The target is a DUF4913 domain-containing protein from Actinomycetes.

Target sequence: MSSCSPHVPAGPSASTQLSPRGDHPVNRPSPRDHDAVLADLDARLTRLTSDVEDLASLTRADAPAAADAASQPESPGFPVPPVYTSAEVWVREFVFEVFQRPFGGEVRWCASWQDHPEAVLRLEAMWRAWEVLHQDDGLGLSRWLLSHFDPSFTVLTGRTGPFARCTVERHVA

Starting nanobody (the binder), numbered sequentially along the chain: QVQLQESGGGLVQPGGSLRLSCAASGSISGILLVGWYRQPPGKQREWVATIFKSGRLNYADSVKGRFAISRDNAKNTVYLQMNDLKPEDTAVYYCNALQGLSTSWGQGTQVTVSS

The two are predicted to dock like this:
């Protein structure tokens, strides 16, 4: 339980910025005082904008999959030609060959996943992202796992996901 | 990492046949697929055929019935048999392999179909 009502002002470190300070003139403000404040605000906004651009540059430097995708003709986020010709082929020949997980109990799957529109949407999106991101020898696959595969595959295979009423061998809509 | 070398390209008349080879050497474990691609003059590289670790085959519509992909595991070689060749099949043919999560490409072999 909080033991006190908040009393302000804060302590008198005599220069606390929460109180009226004698640091600002008690004289009537002049137009030059407003100009100086505006110039300071403008300088601070300019510096903040530059800092945001610098941070954005660092983020782009840590996204090497985009650089690899730029070497392809401008297919929207999808290389031409892809390694796998469809999401169905990719699920069968890559996902299950690499992610050999037991299904059952808490990890749901449906052999007729193509009959689940949410699964089709999610697996298509995961495949298309994989086709772009796997080409980046640096962080592309890590980014794909964290941003595309793990979130959607967890939803798909979860107890409340689209396969919740299915078994591996039996589809229930 | 796997190293790939294509061979078998050349000049052939329309209606003729060629067999391309993609020989794999170096570290060959973990190969999930081998694919054939081609790049016609002045055009983008396009997919031709794939053989998967499972043994399943997949072909582009433009080559179905004329091309056949096969694998000889003893020689670590994938073949592309190309029959009934047409001028539009003229291209540099490349093989690639997906090994683990990385793609490796060969250097390419020129196929020219001309009268």
């Amino acid at each position: 339980m909080s033991s006190c009502s908040p009393h302000v002002p804060a302590g008198p470190s005599a220069s606390t910025q929460l109180s009226p300070r004698g640091d600002h003139p008690v004289n009537r403000p002049s137009p030059r005082d407003h100009d100086a404040v505006l110039a300071d605000l403008d300088a601070r906004l300019t510096r903040l904008t530059s800092d945001v651009e610098d941070l954005a540059s660092l983020t782009r430097a840590d996204a090497p999959a985009a650089a690899d995708a730029a070497s392809q003709p401008e297919s929207p986020g999808f290389p031409v030609p892809p390694v796998y010709t469809s999401a169905e082929v990719w699920v069968r020949e890559f996902v299950f060959e690499v992610f050999q997980r037991p299904f059952g109990g808490e990890v749901r799957w449906c052999a007729s996943w193509q009959d689940h529109p949410e699964a089709v949407l999610r697996l298509e999106a995961m495949w298309r992202a994989w086709e772009v991101l796997h080409q980046d020898d640096g962080l592309g696959l890590s980014r794909w796992l964290l941003s595309h595969f793990d979130p959607s595959f967890t939803v798909l295979t979860g107890r409340t996901g689209p396969f919740a009423r299915c078994t591996v061998e039996r589809h229930v809509a | 990492q796997v190293q790939l070398q294509e061979s078998g390209g050349g000049l052939v008349q329309p209606g003729g046949s060629l067999r391309l080879s993609c020989a794999a050497s170096g570290s060959i474990s973990g190969i999930l697929l081998v694919g054939w691609y081609r790049q016609p003059p002045g055009k983008q590289r396009e997919w031709v055929a794939t053989i998967f670790k499972s043994g399943r085959l997949n072909y582009a519509d433009s080559v179905k019935g004329r091309f056949a992909i096969s694998r000889d595991n003893a020689k670590n070689t994938v073949y592309l048999q190309m029959n009934d060749l047409k001028p539009e099949d003229t291209a540099v043919y490349y093989c690639n392999a997906l090994q683990g999560l990385s793609t490796s490409w060969g250097q390419g072999t020129q196929v020219t179909v001309s009268s």

All structures and binding effects here are computed predictions, and none has been measured.

## Variant 1: F52L

Problem: What happens when the binder's F52, in CDR2, becomes leucine?

Solution: F52L is predicted to impair binding severely. The phenylalanine rests against target Y84, V89 and E93, whereas the leucine variant cannot be placed reliably. Leucine is also hydrophobic, so this patch probably needs the ring's size or flat shape.

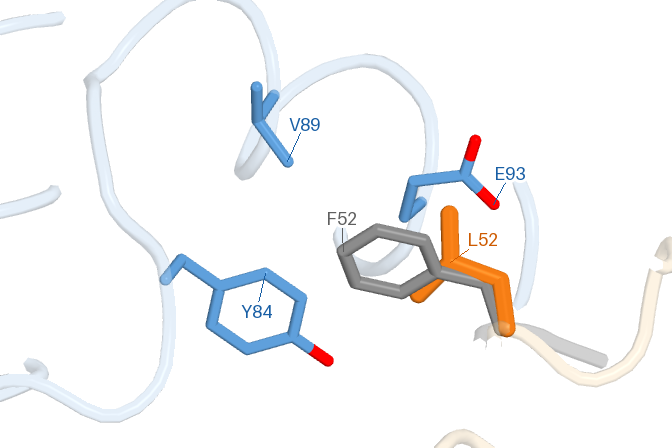
F52L overlaid on the parent pose near Y84, V89 and E93, with the old side chain gray, the new one orange and target residues blue. Only one of the repeated predictions is pictured each time, with dashes for its possible hydrogen bonds; some don't hold up in repeat predictions, and the text doesn't count them.

## Variant 2: S29F and F52H

Problem: How does histidine at 52 fare alongside S29F in CDR1?

Solution: The variant scores far below the parent sequence, and its pose is uncertain. S29 has no stable target contact to lose. Histidine's smaller, polar ring may suit target Y84 and V89 poorly, though the mutations cannot be judged separately.

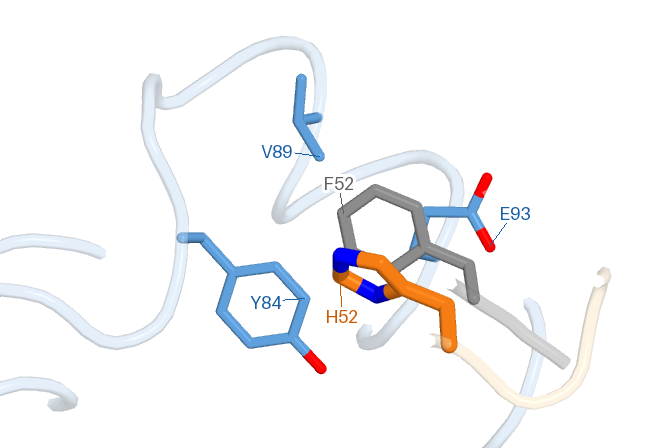
F52H beside target Y84, V89 and E93.

## Variant 3: N58G

Problem: What follows from removing a CDR2 side chain with N58G?

Solution: N58G is predicted to improve binding and joins the parent sequence. Asparagine hydrogen-bonds to target T85, while glycine makes no lasting contact. That bond appears dispensable, but the contacts do not explain the gain.

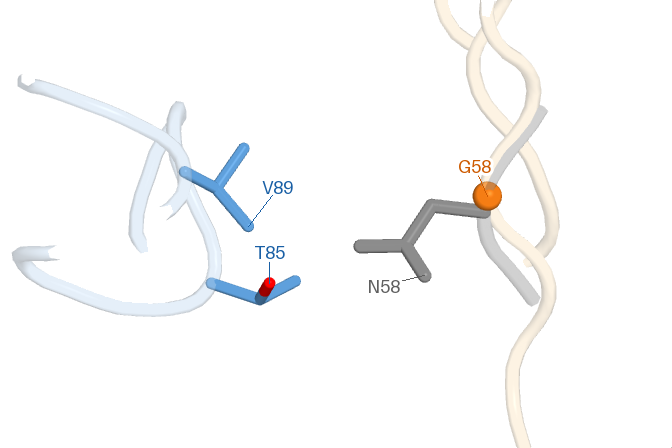
N58G with target T85 and V89.

## Variant 4: L32Y and F52G

Problem: What if CDR1 gains a ring through L32Y while CDR2 loses one through F52G?

Solution: The pair scores far below the parent sequence and has no dependable pose. In the parent, L32 lies against target F94, E97 and V98. Tyrosine might crowd that surface, but losing the F52 ring could be enough by itself.

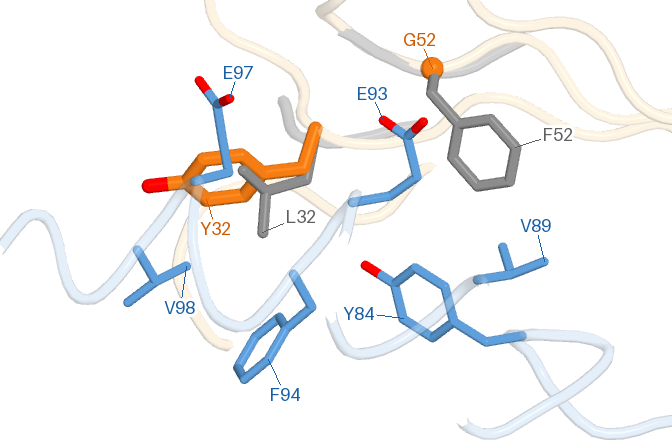
L32Y and F52G overlaid on the parent pose, with target Y84, V89, E93, F94, E97 and V98.

## Variant 5: F52V and T103N

Problem: How does F52V perform with T103N in CDR3?

Solution: Together they are predicted to impair binding greatly, leaving the pose unresolved. T103 only grazes target H134. The likelier cause is valine, which is even shorter than leucine and may fail to span target Y84, V89 and E93.

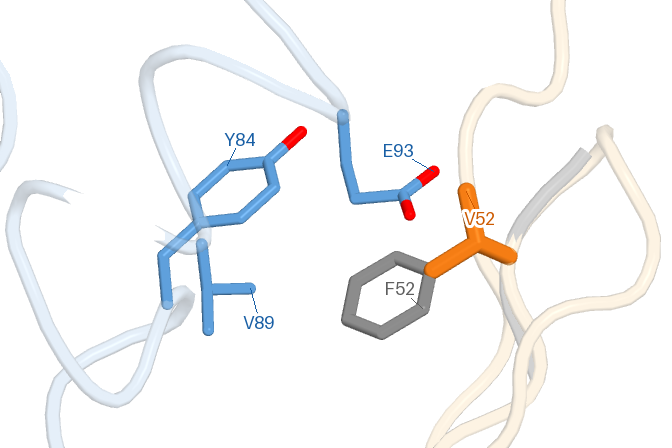
F52V overlaid on the parent pose beside target Y84, V89 and E93.

## Variant 6: R56T

Problem: What is the effect of removing a CDR2 charge with R56T?

Solution: It scores about level with the parent sequence, so R56 stays. Arginine forms a salt bridge with target E93 but also lies against the like-charged R92. Threonine hydrogen-bonds to E93 instead, and binder W105 gains contact with target V80. Lost attraction and relieved repulsion may roughly cancel.

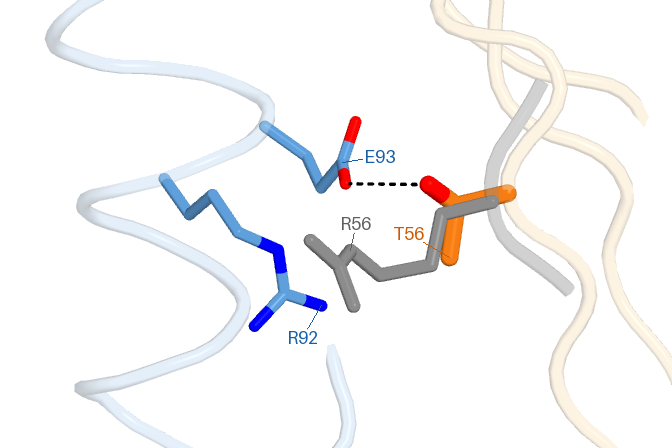
R56T with target R92 and E93.

## Variant 7: L98Y

Problem: How does the binder respond to L98Y in CDR3?

Solution: The variant scores far below the parent sequence. Leucine nestles against target Y84 and W130, and with tyrosine no reliable complex emerges. A larger, rigid side chain with a hydroxyl may not fit between these aromatics.

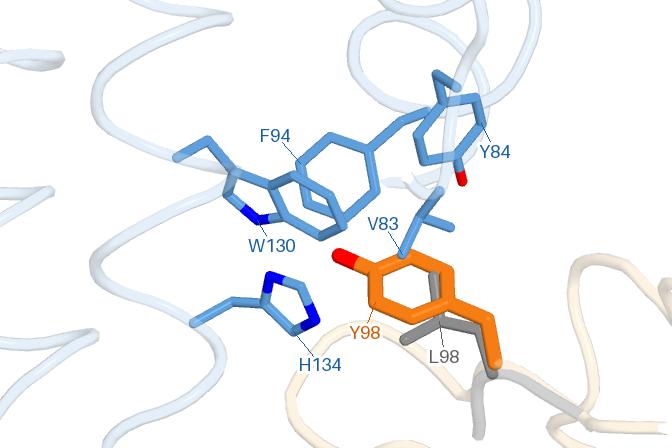
L98Y overlaid on the parent pose among target V83, Y84, F94, W130 and H134.

## Variant 8: L98K

Problem: What about a flexible lysine at the same position, L98K?

Solution: This mutation is also predicted to impair binding sharply, with no settled pose. Lysine would bring a charge to the nonpolar contact with target Y84 and W130. Both substitutions suggest a preference for a compact hydrophobic residue.

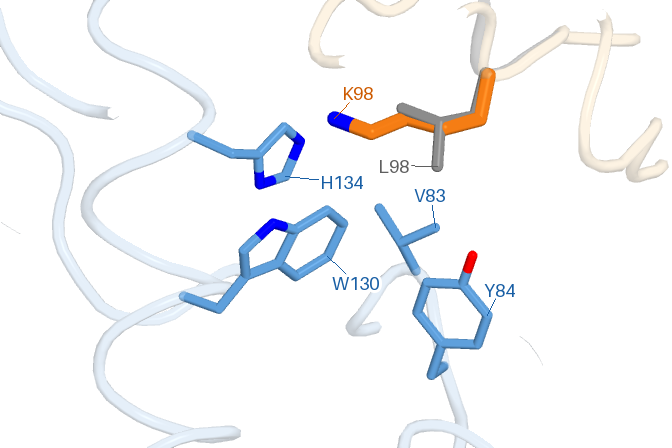
L98K overlaid on the parent pose near target V83, Y84, W130 and H134.

## Variant 9: F52V and S54R

Problem: What results from pairing F52V with S54R in CDR2?

Solution: The combination scores far below the parent sequence and cannot be positioned with confidence. S54 hydrogen-bonds to target E93. Arginine could in principle pair with that acid, but any benefit fails to rescue a variant lacking the F52 ring.

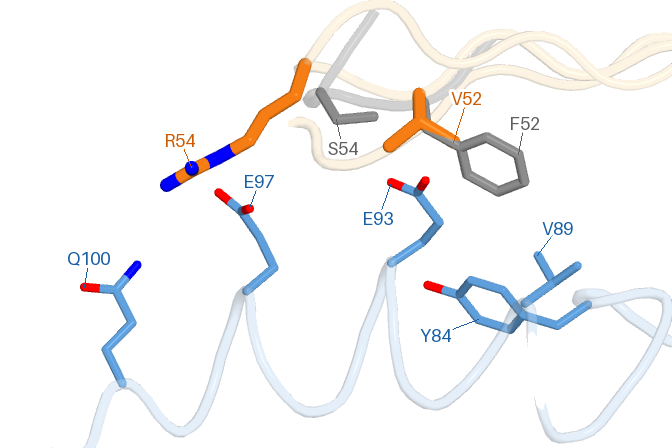
F52V and S54R overlaid on the parent pose, with target Y84, V89, E93, E97 and Q100.

## Variant 10: F52H and S54G

Problem: How do F52H and S54G behave together?

Solution: They are predicted to impair binding heavily, and the pose is doubtful. Glycine lacks the hydroxyl that bonds to target E93, while histidine changes the ring facing Y84 and V89. Either could contribute.

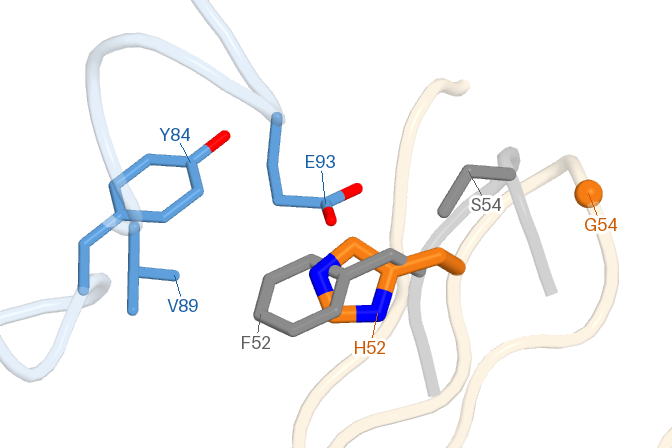
F52H and S54G beside target Y84, V89 and E93.

## Variant 11: L33S and L101R

Problem: What happens with L33S in CDR1 and L101R in CDR3?

Solution: This variant scores far below the parent sequence, without a trustworthy pose. L33 covers target V83 and Y84, and L101 meets target L141. Polar replacements plausibly weaken both hydrophobic contacts, but their separate costs are unknown.

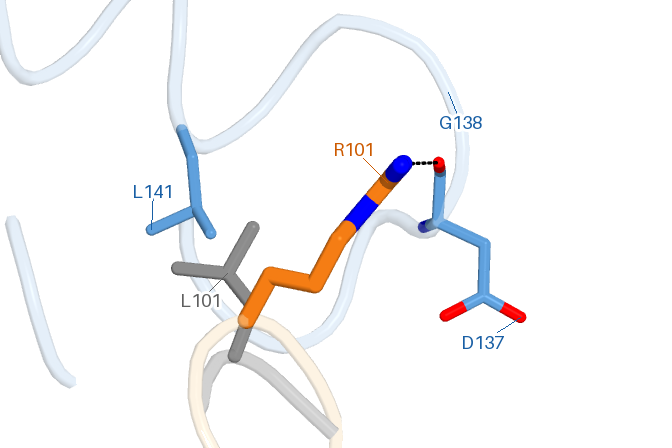
L101R near target D137, G138 and L141.

## Variant 12: L101Y

Problem: How does L101Y fare on its own?

Solution: Tyrosine is predicted to impair binding markedly. Leucine's contact with target L141 gives way to an uncertain pose. The ring's bulk or its hydroxyl could be responsible, and this variant alone cannot tell them apart.

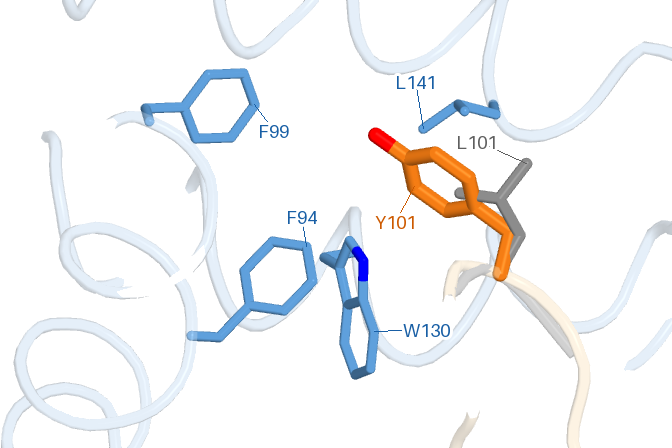
L101Y overlaid on the parent pose among target F94, F99, W130 and L141.

## Variant 13: F52L and T103Y

Problem: What does F52L do when accompanied by T103Y?

Solution: The pair scores far below the parent sequence, again with no reliable placement. Tyrosine replaces a threonine that just brushes target H134. Since F52L is very damaging alone, little can be inferred about T103Y.

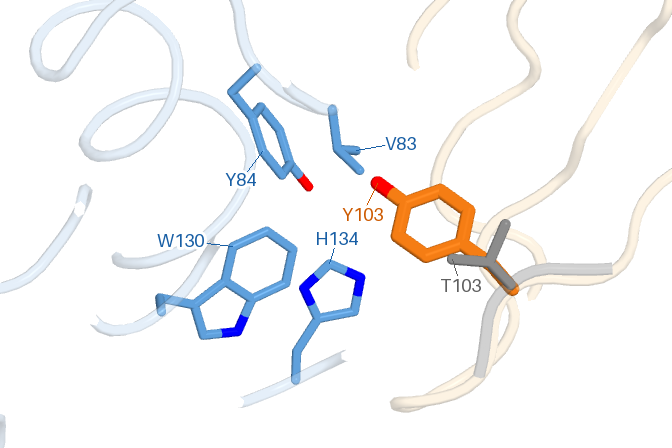
T103Y overlaid on the parent pose near target V83, Y84, W130 and H134.

## Variant 14: L101F

Problem: What does phenylalanine do at position 101 of CDR3?

Solution: L101F is predicted to improve binding and is carried forward with N58G. Where leucine touches target L141, phenylalanine reaches W130, L133, H134, G140, L141 and W144. It seems to fill a largely hydrophobic pocket. Because a ring fits, tyrosine's problem is probably its hydroxyl, which may clash or be buried without a partner.

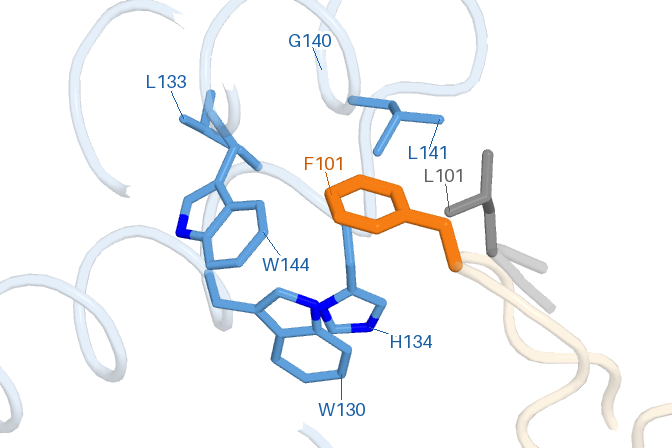
L101F among target W130, L133, H134, G140, L141 and W144.

## Variant 15: G100L and T103L

Problem: What comes of adding leucines to CDR3 through G100L and T103L?

Solution: The variant scores above the parent sequence, and both mutations are kept. G100 only skims target F94, whereas L100 rests on V98. T103 grazes target V83 and H134, whereas L103 sits firmly against V83. F101 loses contact with target W130, L133 and H134, so the new hydrophobic contacts may outweigh that loss. Neither leucine can be credited alone.

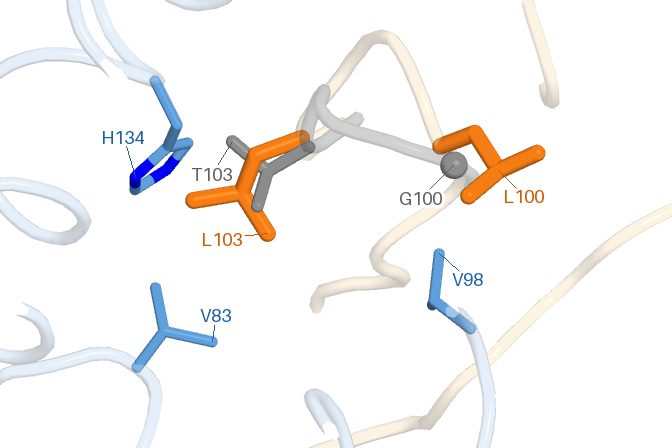
G100L and T103L with target V83, V98 and H134.

## What the target wants

The best design carries N58G, G100L, L101F and T103L. It scores far above the starting nanobody and has a confidently predicted interface.

Best sequence: QVQLQESGGGLVQPGGSLRLSCAASGSISGILLVGWYRQPPGKQREWVATIFKSGRLGYADSVKGRFAISRDNAKNTVYLQMNDLKPEDTAVYYCNALQLFSLSWGQGTQVTVSS

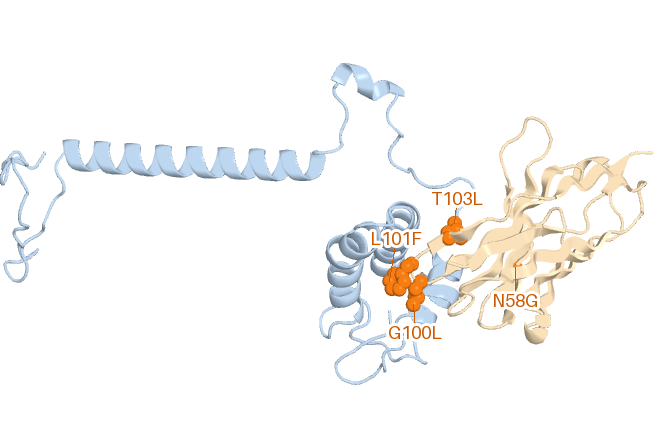
The final complex, with the target pale blue, the binder pale orange and side chains that differ from the start as orange spheres.

The predictions favor a mostly hydrophobic interface. Its clearest requirements are binder F52 against target Y84, V89 and E93, and a compact, nonpolar L98 against Y84 and W130. Phenylalanine is preferred at 101, beside target L141, and leucines at 100 and 103 together add cover over V98 and V83.

Binder L32 meets target F94 and V98, L33 meets V83 and Y84, and framework Y37 and W47 meet P81, though none is tested alone. Polar support comes from binder K53 pairing with target E97, and from S54 and R56 engaging E93. Position 56 also accepts threonine, and 58 favors glycine over asparagine.

The predictions argue against replacing F52, since every variant that does so scores far lower, and against tyrosine or lysine at 98 and tyrosine at 101.